Interviewer: How can a nanobody cover a site where leucines, isoleucines and tyrosines lie among charged side chains, burying the greasy surface without stranding the charges? That is the problem posed by UPF0250 protein CMK43_07950, from Cellvibrionales.

The target sequence, possibly one domain of the protein, is: MRETPPLLEFPCSYPIKILGEKNPDLREQIVSVIKKHSSTFDDQLTKIRQSRKGRWQSITIVLHATGEHQIKAIYDDLSHNPLVRMVL

The starting nanobody is: EVQLAESGGGLVEPGGSLRLSCAASGRTFSYFILGWGRQAPGKQRELVATINIFRPPNYVDSVKGRFTISRDNAKNTVYLQMNSLKPEDTAVYYCNAQRWDSSLDLRSSWGQGTQVTVSS

Structure prediction before any mutation:
């Protein structure tokens, strides 16, 4: 059936994966950004993985997303962090 | 399950252009990370471009400025406009969709591939 894909319906759980340099400050900086845009963030769901060679880390957070502007603002803030290489 | 169908590959001279299309069907969502990968003979498959509705597209350095990924949500279709093609762009090109599983790992779905050959 040819239909447009469904848009996100808010509120929803929305995972965001951040690829960045291995640096002890990165998680705290990411959490700070998320908390700036979300009063309900649950950091207990945060997942951290390191690359095979240890230069990179991947941090996945789960946002309780309330709207598109919130998600876009979070992506924008994360993109400006010098420790962040990519946000997925 | 998402299904991905590529088209638009072919033979082109160096400096030429091609536009690849990928129709997505089945259970899809606007927040999927869509993209294109390629696999040249004897090499591993590599992602070359990705797009998400909340951020600008990403490209690998070897295609920046030459390739443009875009998305038509109304048609549930993703495109790769390839300009200034070089022989080293010769590969099978695959459409890619990444989605989150219950373990919070990204899982990829790949299409069947479309051959792009750049030859003088």
């Amino acid at each position: 059936m040819r239909e447009t894909p469904p848009l996100l319906e808010f509120p929803c759980s929305y995972p965001i994966k951040i690829l960045g340099e291995k640096n002890p400050d990165l998680r705290e900086q990411i959490v700070s950004v998320i908390k700036k845009h979300s009063s309900t963030f649950d950091d207990q769901l945060t997942k951290i993985r390191q690359s095979r060679k240890g230069r990179w880390q991947s941090i996945t957070i789960v946002l309780h997303a309330t709207g598109e502007h919130q998600i876009k603002a979070i992506y924008d803030d994360l993109s400006h962090n010098p420790l962040v290489r990519m946000v997925l | 399950e998402v299904q991905l169908a590529e088209s638009g590959g072919g033979l082109v001279e160096p400096g030429g252009s091609l536009r690849l299309s990928c129709a997505a069907s089945g259970r899809t969502f606007s927040y999927f990370i869509l993209g294109w990968g390629r696999q040249a003979p004897g090499k591993q498959r590599e992602l070359v471009a990705t797009i998400n509705i909340f951020r600008p597209p990403n490209y690998v350095d070897s295609v920046k400025g030459r390739f443009t990924i875009s998305r038509d949500n109304a048609k549930n279709t993703v495109y790769l406009q390839m300009n200034s093609l070089k022989p080293e762009d010769t590969a099978v090109y695959y459409c890619n969709a990444q989605r989150w599983d219950s373990s919070l790992d990204l899982r990829s779905s790949w299409g069947q591939g479309t051959q792009v050959t750049v030859s003088s």

Designer: Every structure and outcome here is a computational prediction about the interface, not a measurement. Numbering runs sequentially along each chain, without an antibody scheme. Each candidate makes substitutions in the working design, meaning the best nanobody so far.

Interviewer: What happens with N58F and L104V?

Designer: Binder Asn58 in CDR2 grazes target Met86, and Leu104 in CDR3 rests against target Val62. Predicted affinity is lower, so the starting design stays. No reliable pose emerges, which leaves the new contacts unknown and either substitution possibly responsible.

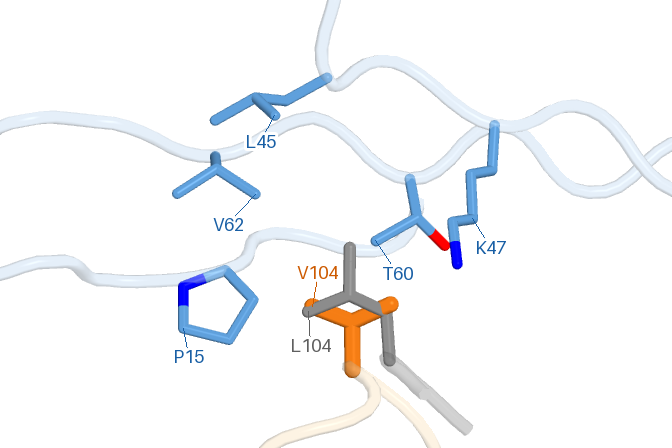
L104V near target Pro15, Lys47 and Val62, with the old side chain gray, the new one orange and target residues blue. The close-ups each come from a single predicted structure, whose polar contacts are dashed; the description keeps to bonds found in a majority of the models.

Interviewer: And F29W with L106V?

Designer: Phe29 in CDR1 touches target Pro6, while Leu106 in CDR3 lies against target Lys17 and Leu88. This candidate is less likely to bind, by the model. Its placement is uncertain, but the shorter valine may fail to reach leucine's partners.

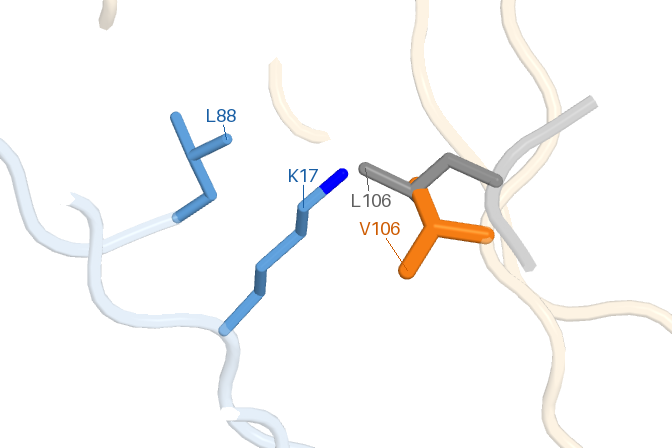
L106V beside target Lys17 and Leu88.

Interviewer: How about S103V and L106P?

Designer: Binder Ser103 hydrogen-bonds through its backbone to target Lys47, and Leu106 has the packing just described. Predicted affinity drops, with no dependable pose. Proline restricts the backbone and valine branches close to it, so either could distort CDR3.

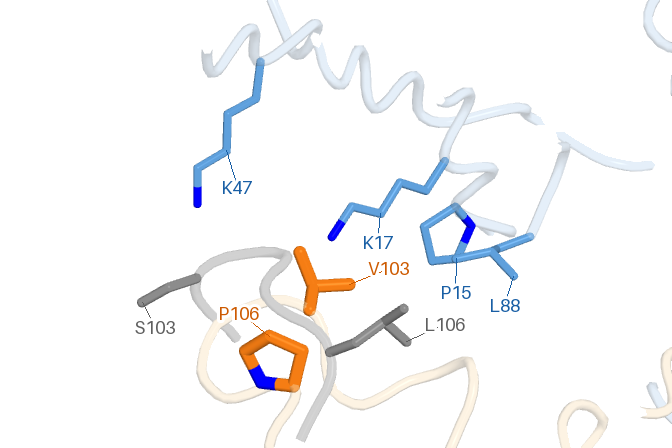
S103V and L106P laid onto the earlier pose, near target Lys17, Lys47 and Leu88.

Interviewer: What do F54K and L106I do?

Designer: Besides changing Leu106, they replace Phe54 in CDR2, which nestles among target Leu8, Tyr14, Glu68, Ile71 and Tyr75. By the model, binding is less likely. The geometry is unresolved, though burying lysine's charge in that mostly nonpolar patch is plausibly costly.

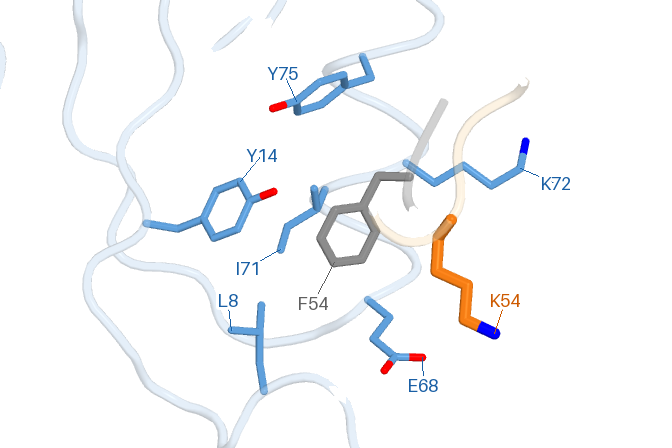
F54K among target Leu8, Tyr14, Glu68, Ile71 and Tyr75.

Interviewer: Suppose the pair is F29L and D105F?

Designer: Binder Phe29 meets target Pro6, and Asp105 in CDR3 forms salt bridges with target Lys47 and Arg49. Predicted affinity is about the same, and the candidate is not kept. The pose shifts, with binder Leu29 finding no steady partner and Phe105 lying against target Arg49. That packing may offset the lost charge pairing.

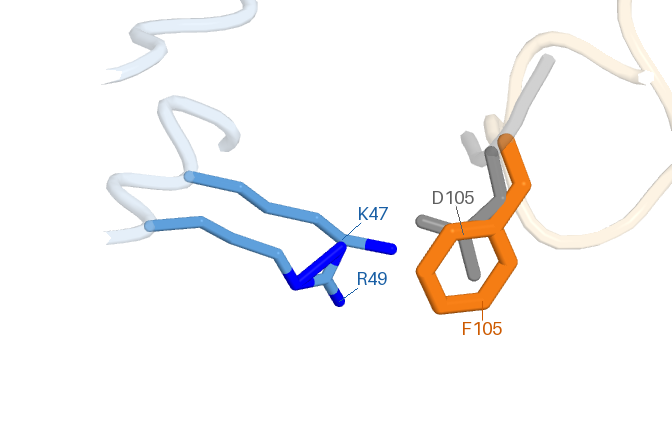
D105F beside target Lys47 and Arg49.

Interviewer: What about S30G with W100S?

Designer: Ser30 in CDR1 hydrogen-bonds to the backbone of target Pro6 and touches target Leu7. Trp100 in CDR3 spreads over target Pro15, Ile16, Lys17 and Thr60. The model finds binding less likely and gives no trustworthy pose. Serine probably cannot replace the broad ring, and glycine may also loosen CDR1.

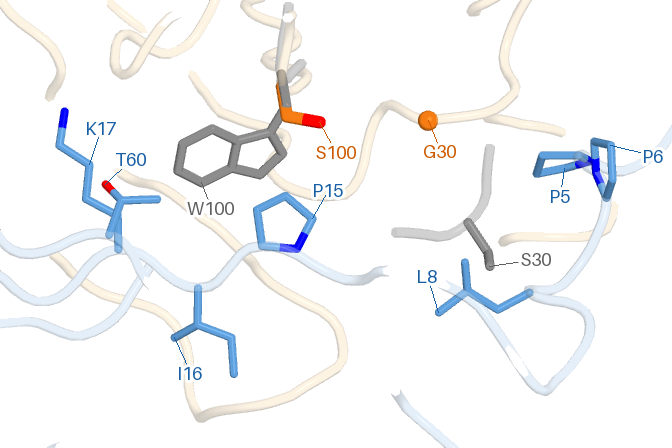
W100S and S30G laid onto the earlier pose, near target Pro6, Pro15, Ile16 and Lys17.

Interviewer: And N52F with W100T?

Designer: Asn52 in CDR2 brushes target Tyr14 and Tyr75, while binder Trp100 covers that same strand surface. Predicted affinity comes out lower, without a settled pose. Losing the ring is again a reasonable suspect, although crowding by the new phenylalanine could contribute.

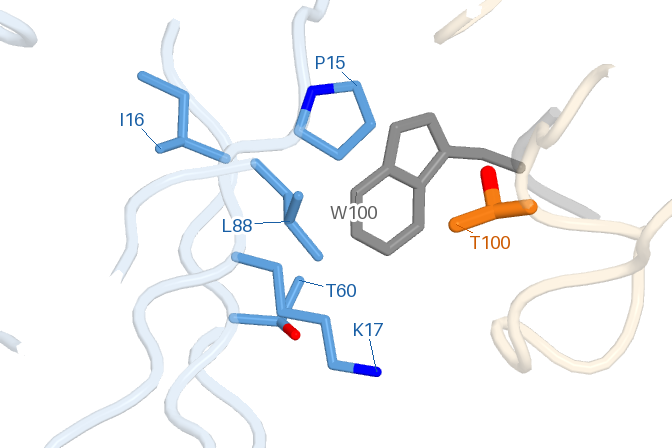
W100T laid onto the earlier pose, near target Pro15, Ile16, Lys17 and Thr60.

Interviewer: How do T28L and I53T fare?

Designer: Thr28 in CDR1 only skims target Pro5 and Pro6, as Ile53 in CDR2 does target Lys72. Predicted affinity is essentially unchanged, so neither substitution carries forward. The new residues make no steady contact, and there is probably little to lose here.

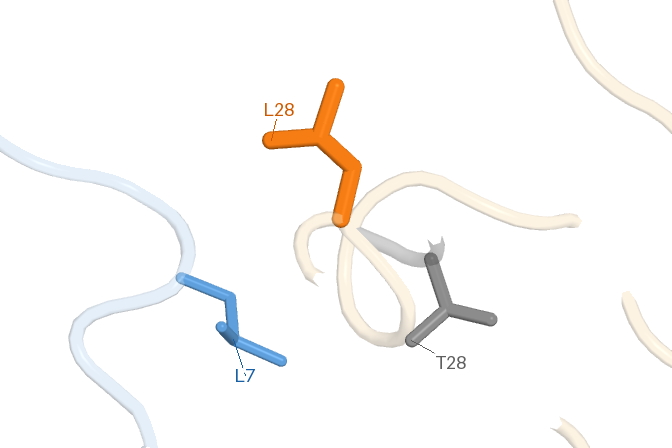
T28L near target Leu7, with the old binder laid onto the new pose.

Interviewer: What of F29W with L106I?

Designer: Binder Phe29 sits against target Pro6, and binder Leu106 against target Lys17 and Leu88. Binding becomes less likely, by the model, and the placement is unclear. Tryptophan may be too bulky, or isoleucine's different branching may fit poorly.

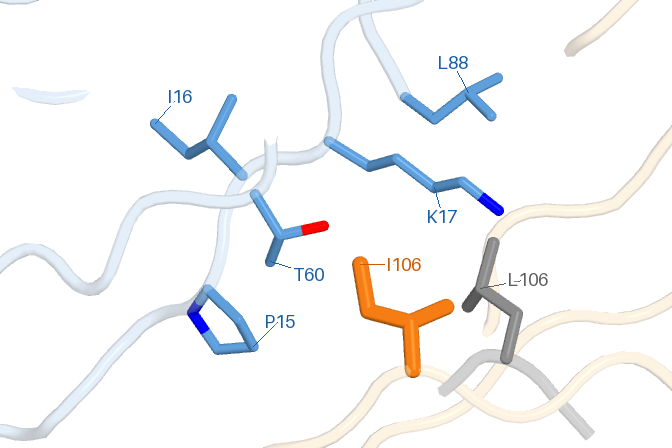
L106I near target Pro15, Lys17 and Leu88.

Interviewer: And Y31V alongside W100S?

Designer: Tyr31 in CDR1 leans on target Leu8, and binder Trp100 on the strands around target Ile16. Predicted affinity is lower. No new contacts can be trusted, but shrinking both aromatic residues probably sacrifices buried surface.

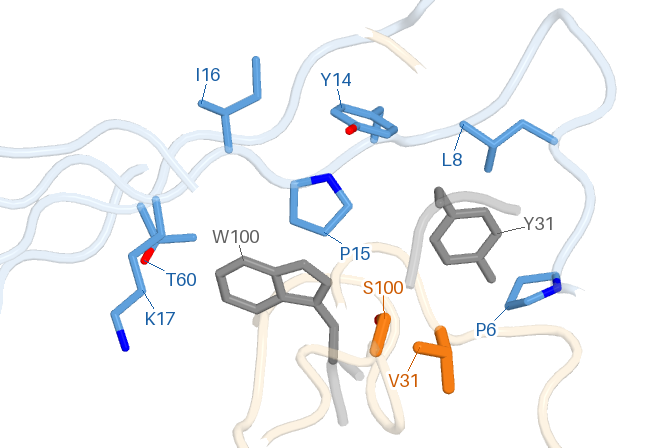
W100S and Y31V near target Leu8, Pro15, Ile16 and Lys17.

Interviewer: What follows from I33V and L104D?

Designer: Ile33 in CDR1 contacts target Leu88, and binder Leu104 contacts target Val62. The candidate is less likely to bind, by the model, and lacks a reliable pose. Valine may leave a gap, while aspartate would bring charge to a nonpolar contact.

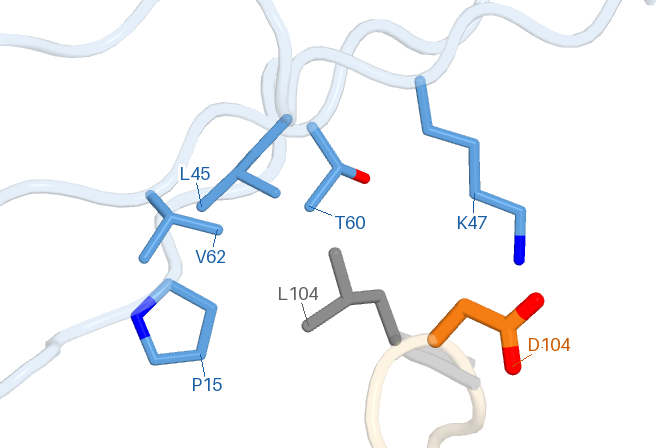
L104D laid onto the earlier pose, near target Pro15, Lys47 and Val62.

Interviewer: How about S103T with L104S?

Designer: Binder Ser103 supplies the backbone bond to target Lys47, and its neighbour Leu104 covers target Val62. Predicted affinity falls. With the pose undetermined, I can only infer that serine is too small and polar to replace leucine, and threonine's part is unknown.

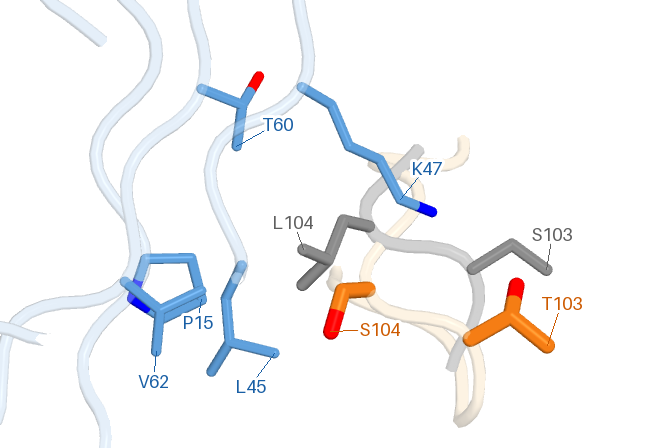
L104S and S103T near target Leu45, Lys47 and Val62.

Interviewer: What do F29S and F54L give?

Designer: Binder Phe29 touches target Pro6, and binder Phe54 occupies the patch around target Ile71. Predicted affinity holds about level, so the starting design remains. Binder Ser29 has no steady contact, but Leu54 meets target Leu8, Glu68, Ile71 and Lys72, and binder Ile53 gains target Leu7. Neither ring appears essential.

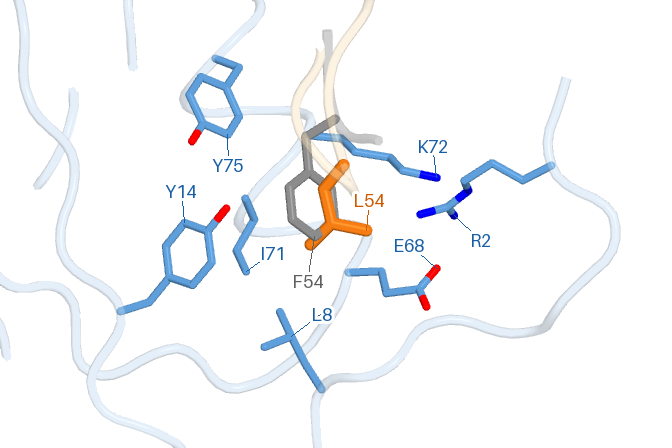
F54L among target Leu8, Tyr14, Glu68, Ile71 and Lys72.

Interviewer: And R55D with N58Q?

Designer: In CDR2, Arg55 hydrogen-bonds to the backbone of target Val87, and Asn58 grazes target Met86. Predicted affinity is higher, and this becomes the working design. The pose shifts: binder Gln58 hydrogen-bonds to target Ser79, binder Asp55 has no steady partner, and binder Phe54 leaves target Tyr75. Glutamine's longer reach may help, but its effect cannot be separated from the charge reversal.

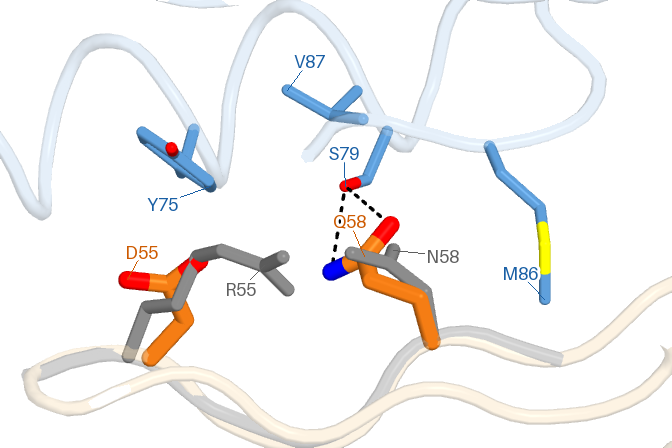
N58Q and R55D near target Tyr75, Ser79, Met86 and Val87, with the old binder laid onto the new pose.

Interviewer: From there, what about F32D and F54L?

Designer: Phe32 in CDR1 has no steady target contact, while binder Phe54 now touches target Leu8, Tyr14, Glu68, Ile71 and Lys72. This candidate is more likely to bind, by the model, and both substitutions carry forward. Binder Asp32 also lacks a partner, Leu54 keeps all those contacts except target Lys72, and the binder's framework Leu47 reaches target Met86. The contacts don't clearly explain the gain. Since F54L with F29S is neutral, context may matter.

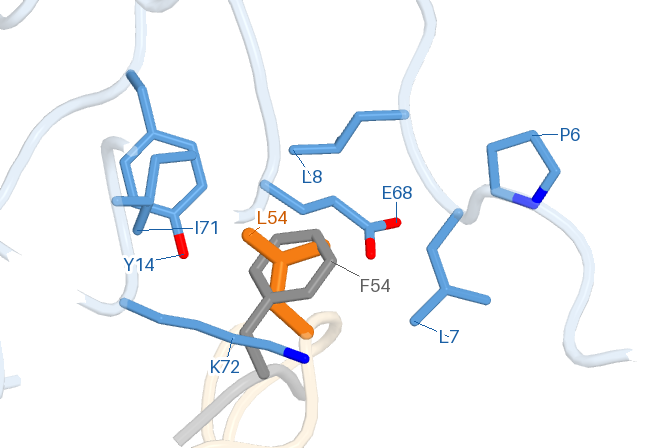
F54L surrounded by target Leu8, Tyr14, Glu68 and Ile71.

Interviewer: What happens with L54F and Q58N?

Designer: Both restore starting residues. Binder Leu54 sits in its patch, and Gln58 now lies against target Tyr75 and Val87. Predicted affinity is lower, so the working design stands. Binder Phe54 keeps leucine's partners, Asn58 hydrogen-bonds to the backbone of target Val87, and binder Asn52 gains target Tyr75. However, binder Leu47 loses target Met86, and binder Asp105 loses its salt bridge to target Lys47. Those indirect losses may outweigh the gains.

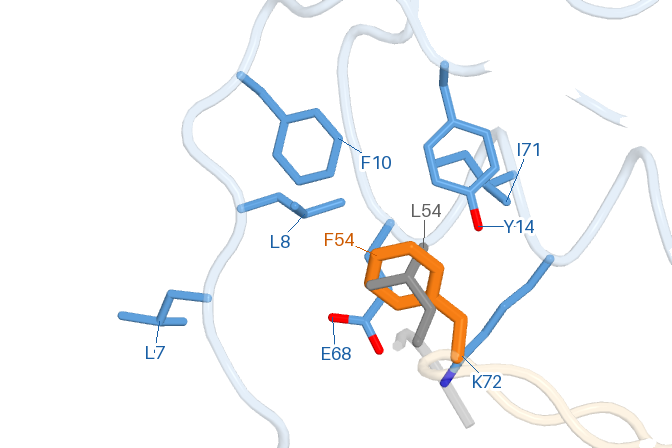
L54F among target Leu8, Tyr14, Glu68 and Ile71.

Interviewer: And Q58A with L104D?

Designer: Binder Gln58 rests on target Tyr75 and Val87, and binder Leu104 now on target Pro15. By the model, binding is far less likely, and no credible pose appears. Shortening one side chain and charging the other may undermine packing in CDR2 and CDR3 at once.

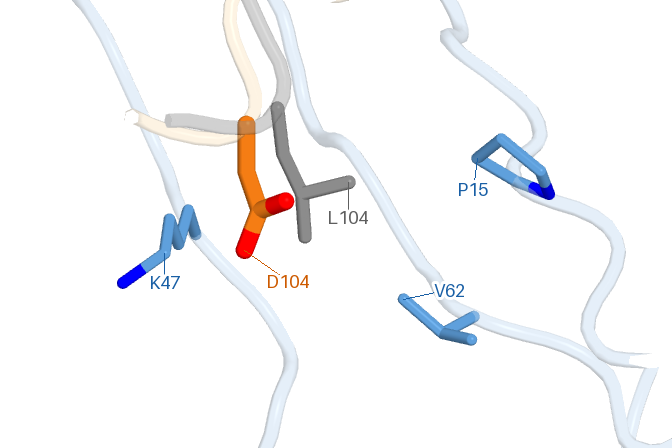
L104D near target Pro15, Lys47 and Val62.

Interviewer: How do S30N and P56I fare?

Designer: Binder Ser30 has no steady contact in the working design, and Pro56 in CDR2 touches target Tyr75. Predicted affinity is far higher, making this the working design. Binder Ile56 spans target Ile71, Lys72 and Tyr75, while binder Asn30 just brushes target Leu7. Binder Leu104 gains a backbone hydrogen bond to target Lys47, though binder Leu47 leaves target Met86. Fuller nonpolar coverage of the helix is a plausible reason, but neither substitution appears alone.

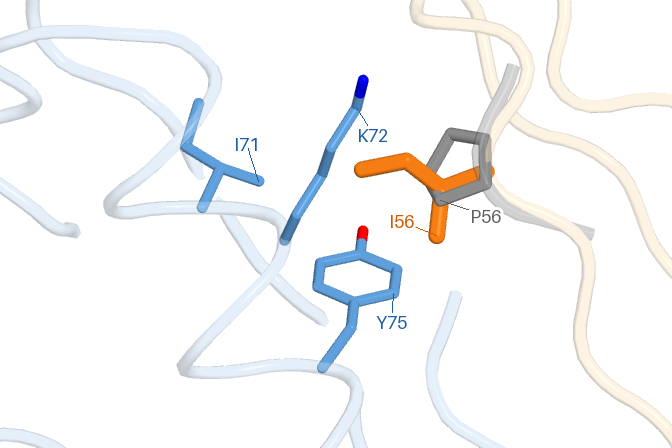
P56I beside target Ile71, Lys72 and Tyr75.

Interviewer: What about W100Y with L106F?

Designer: Binder Trp100 covers target Pro15, Ile16, Lys17 and Thr60, and binder Leu106 meets target Lys17 and Leu88. Binding is less likely, by the model, so neither is kept. Tyr100 retains only target Pro15, and Phe106 only target Lys17. Binder Leu54 also loses target Tyr14, and binder Leu104 loses target Pro15 and Lys47. Shape seems to matter here beyond simply having an aromatic ring.

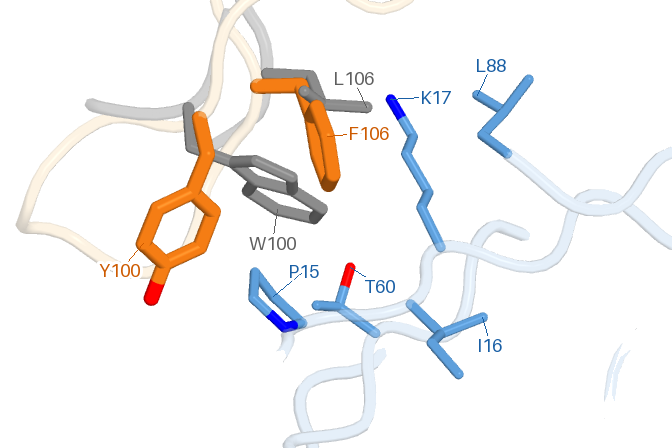
W100Y and L106F near target Pro15, Ile16, Lys17, Thr60 and Leu88.

Interviewer: Which design comes out best overall?

Designer: The one carrying S30N, F32D, F54L, R55D, P56I and N58Q. Its predicted affinity is far higher than the starting nanobody's, and its interface is modelled with confidence.

Its sequence is: EVQLAESGGGLVEPGGSLRLSCAASGRTFNYDILGWGRQAPGKQRELVATINILDIPQYVDSVKGRFTISRDNAKNTVYLQMNSLKPEDTAVYYCNAQRWDSSLDLRSSWGQGTQVTVSS

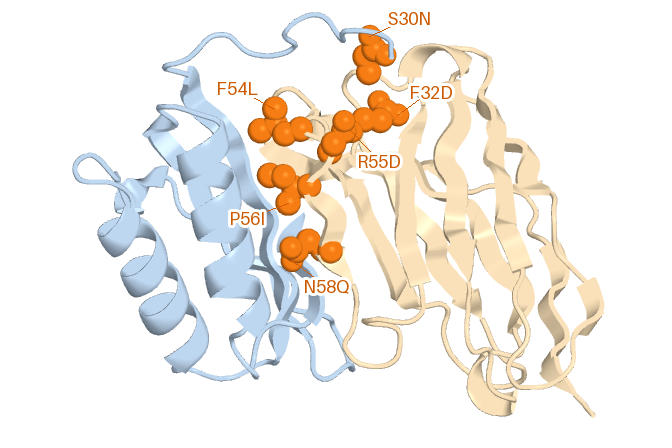
The whole final complex, with the target pale blue, the binder pale orange and side chains that differ from the start as orange spheres.

Interviewer: So what does this target want from a binder?

Designer: In CDR2, the predictions favor aliphatic Leu54 and Ile56 against the helix around target Ile71, with binder Gln58 reaching target Tyr75 and Val87. Binder Asn52 adds hydrogen bonds to target Tyr14 and Tyr75. In CDR3, they favor keeping broad Trp100 on the strands, leucines at 104 and 106, and acidic Asp105 facing target Lys47 and Arg49, although phenylalanine there is tolerated in one pairing. Backbone bonds from that loop hold target Lys47. Further support comes from binder Ile33 and Thr50 on target Leu88, and from framework Glu46 pairing with target Arg85.

The predictions disfavor candidates with lysine at binder position 54, smaller residues at 100, shorter or polar ones at 104, or a different shape at 106. Because the substitutions all come in pairs, each of these single-position preferences remains an inference.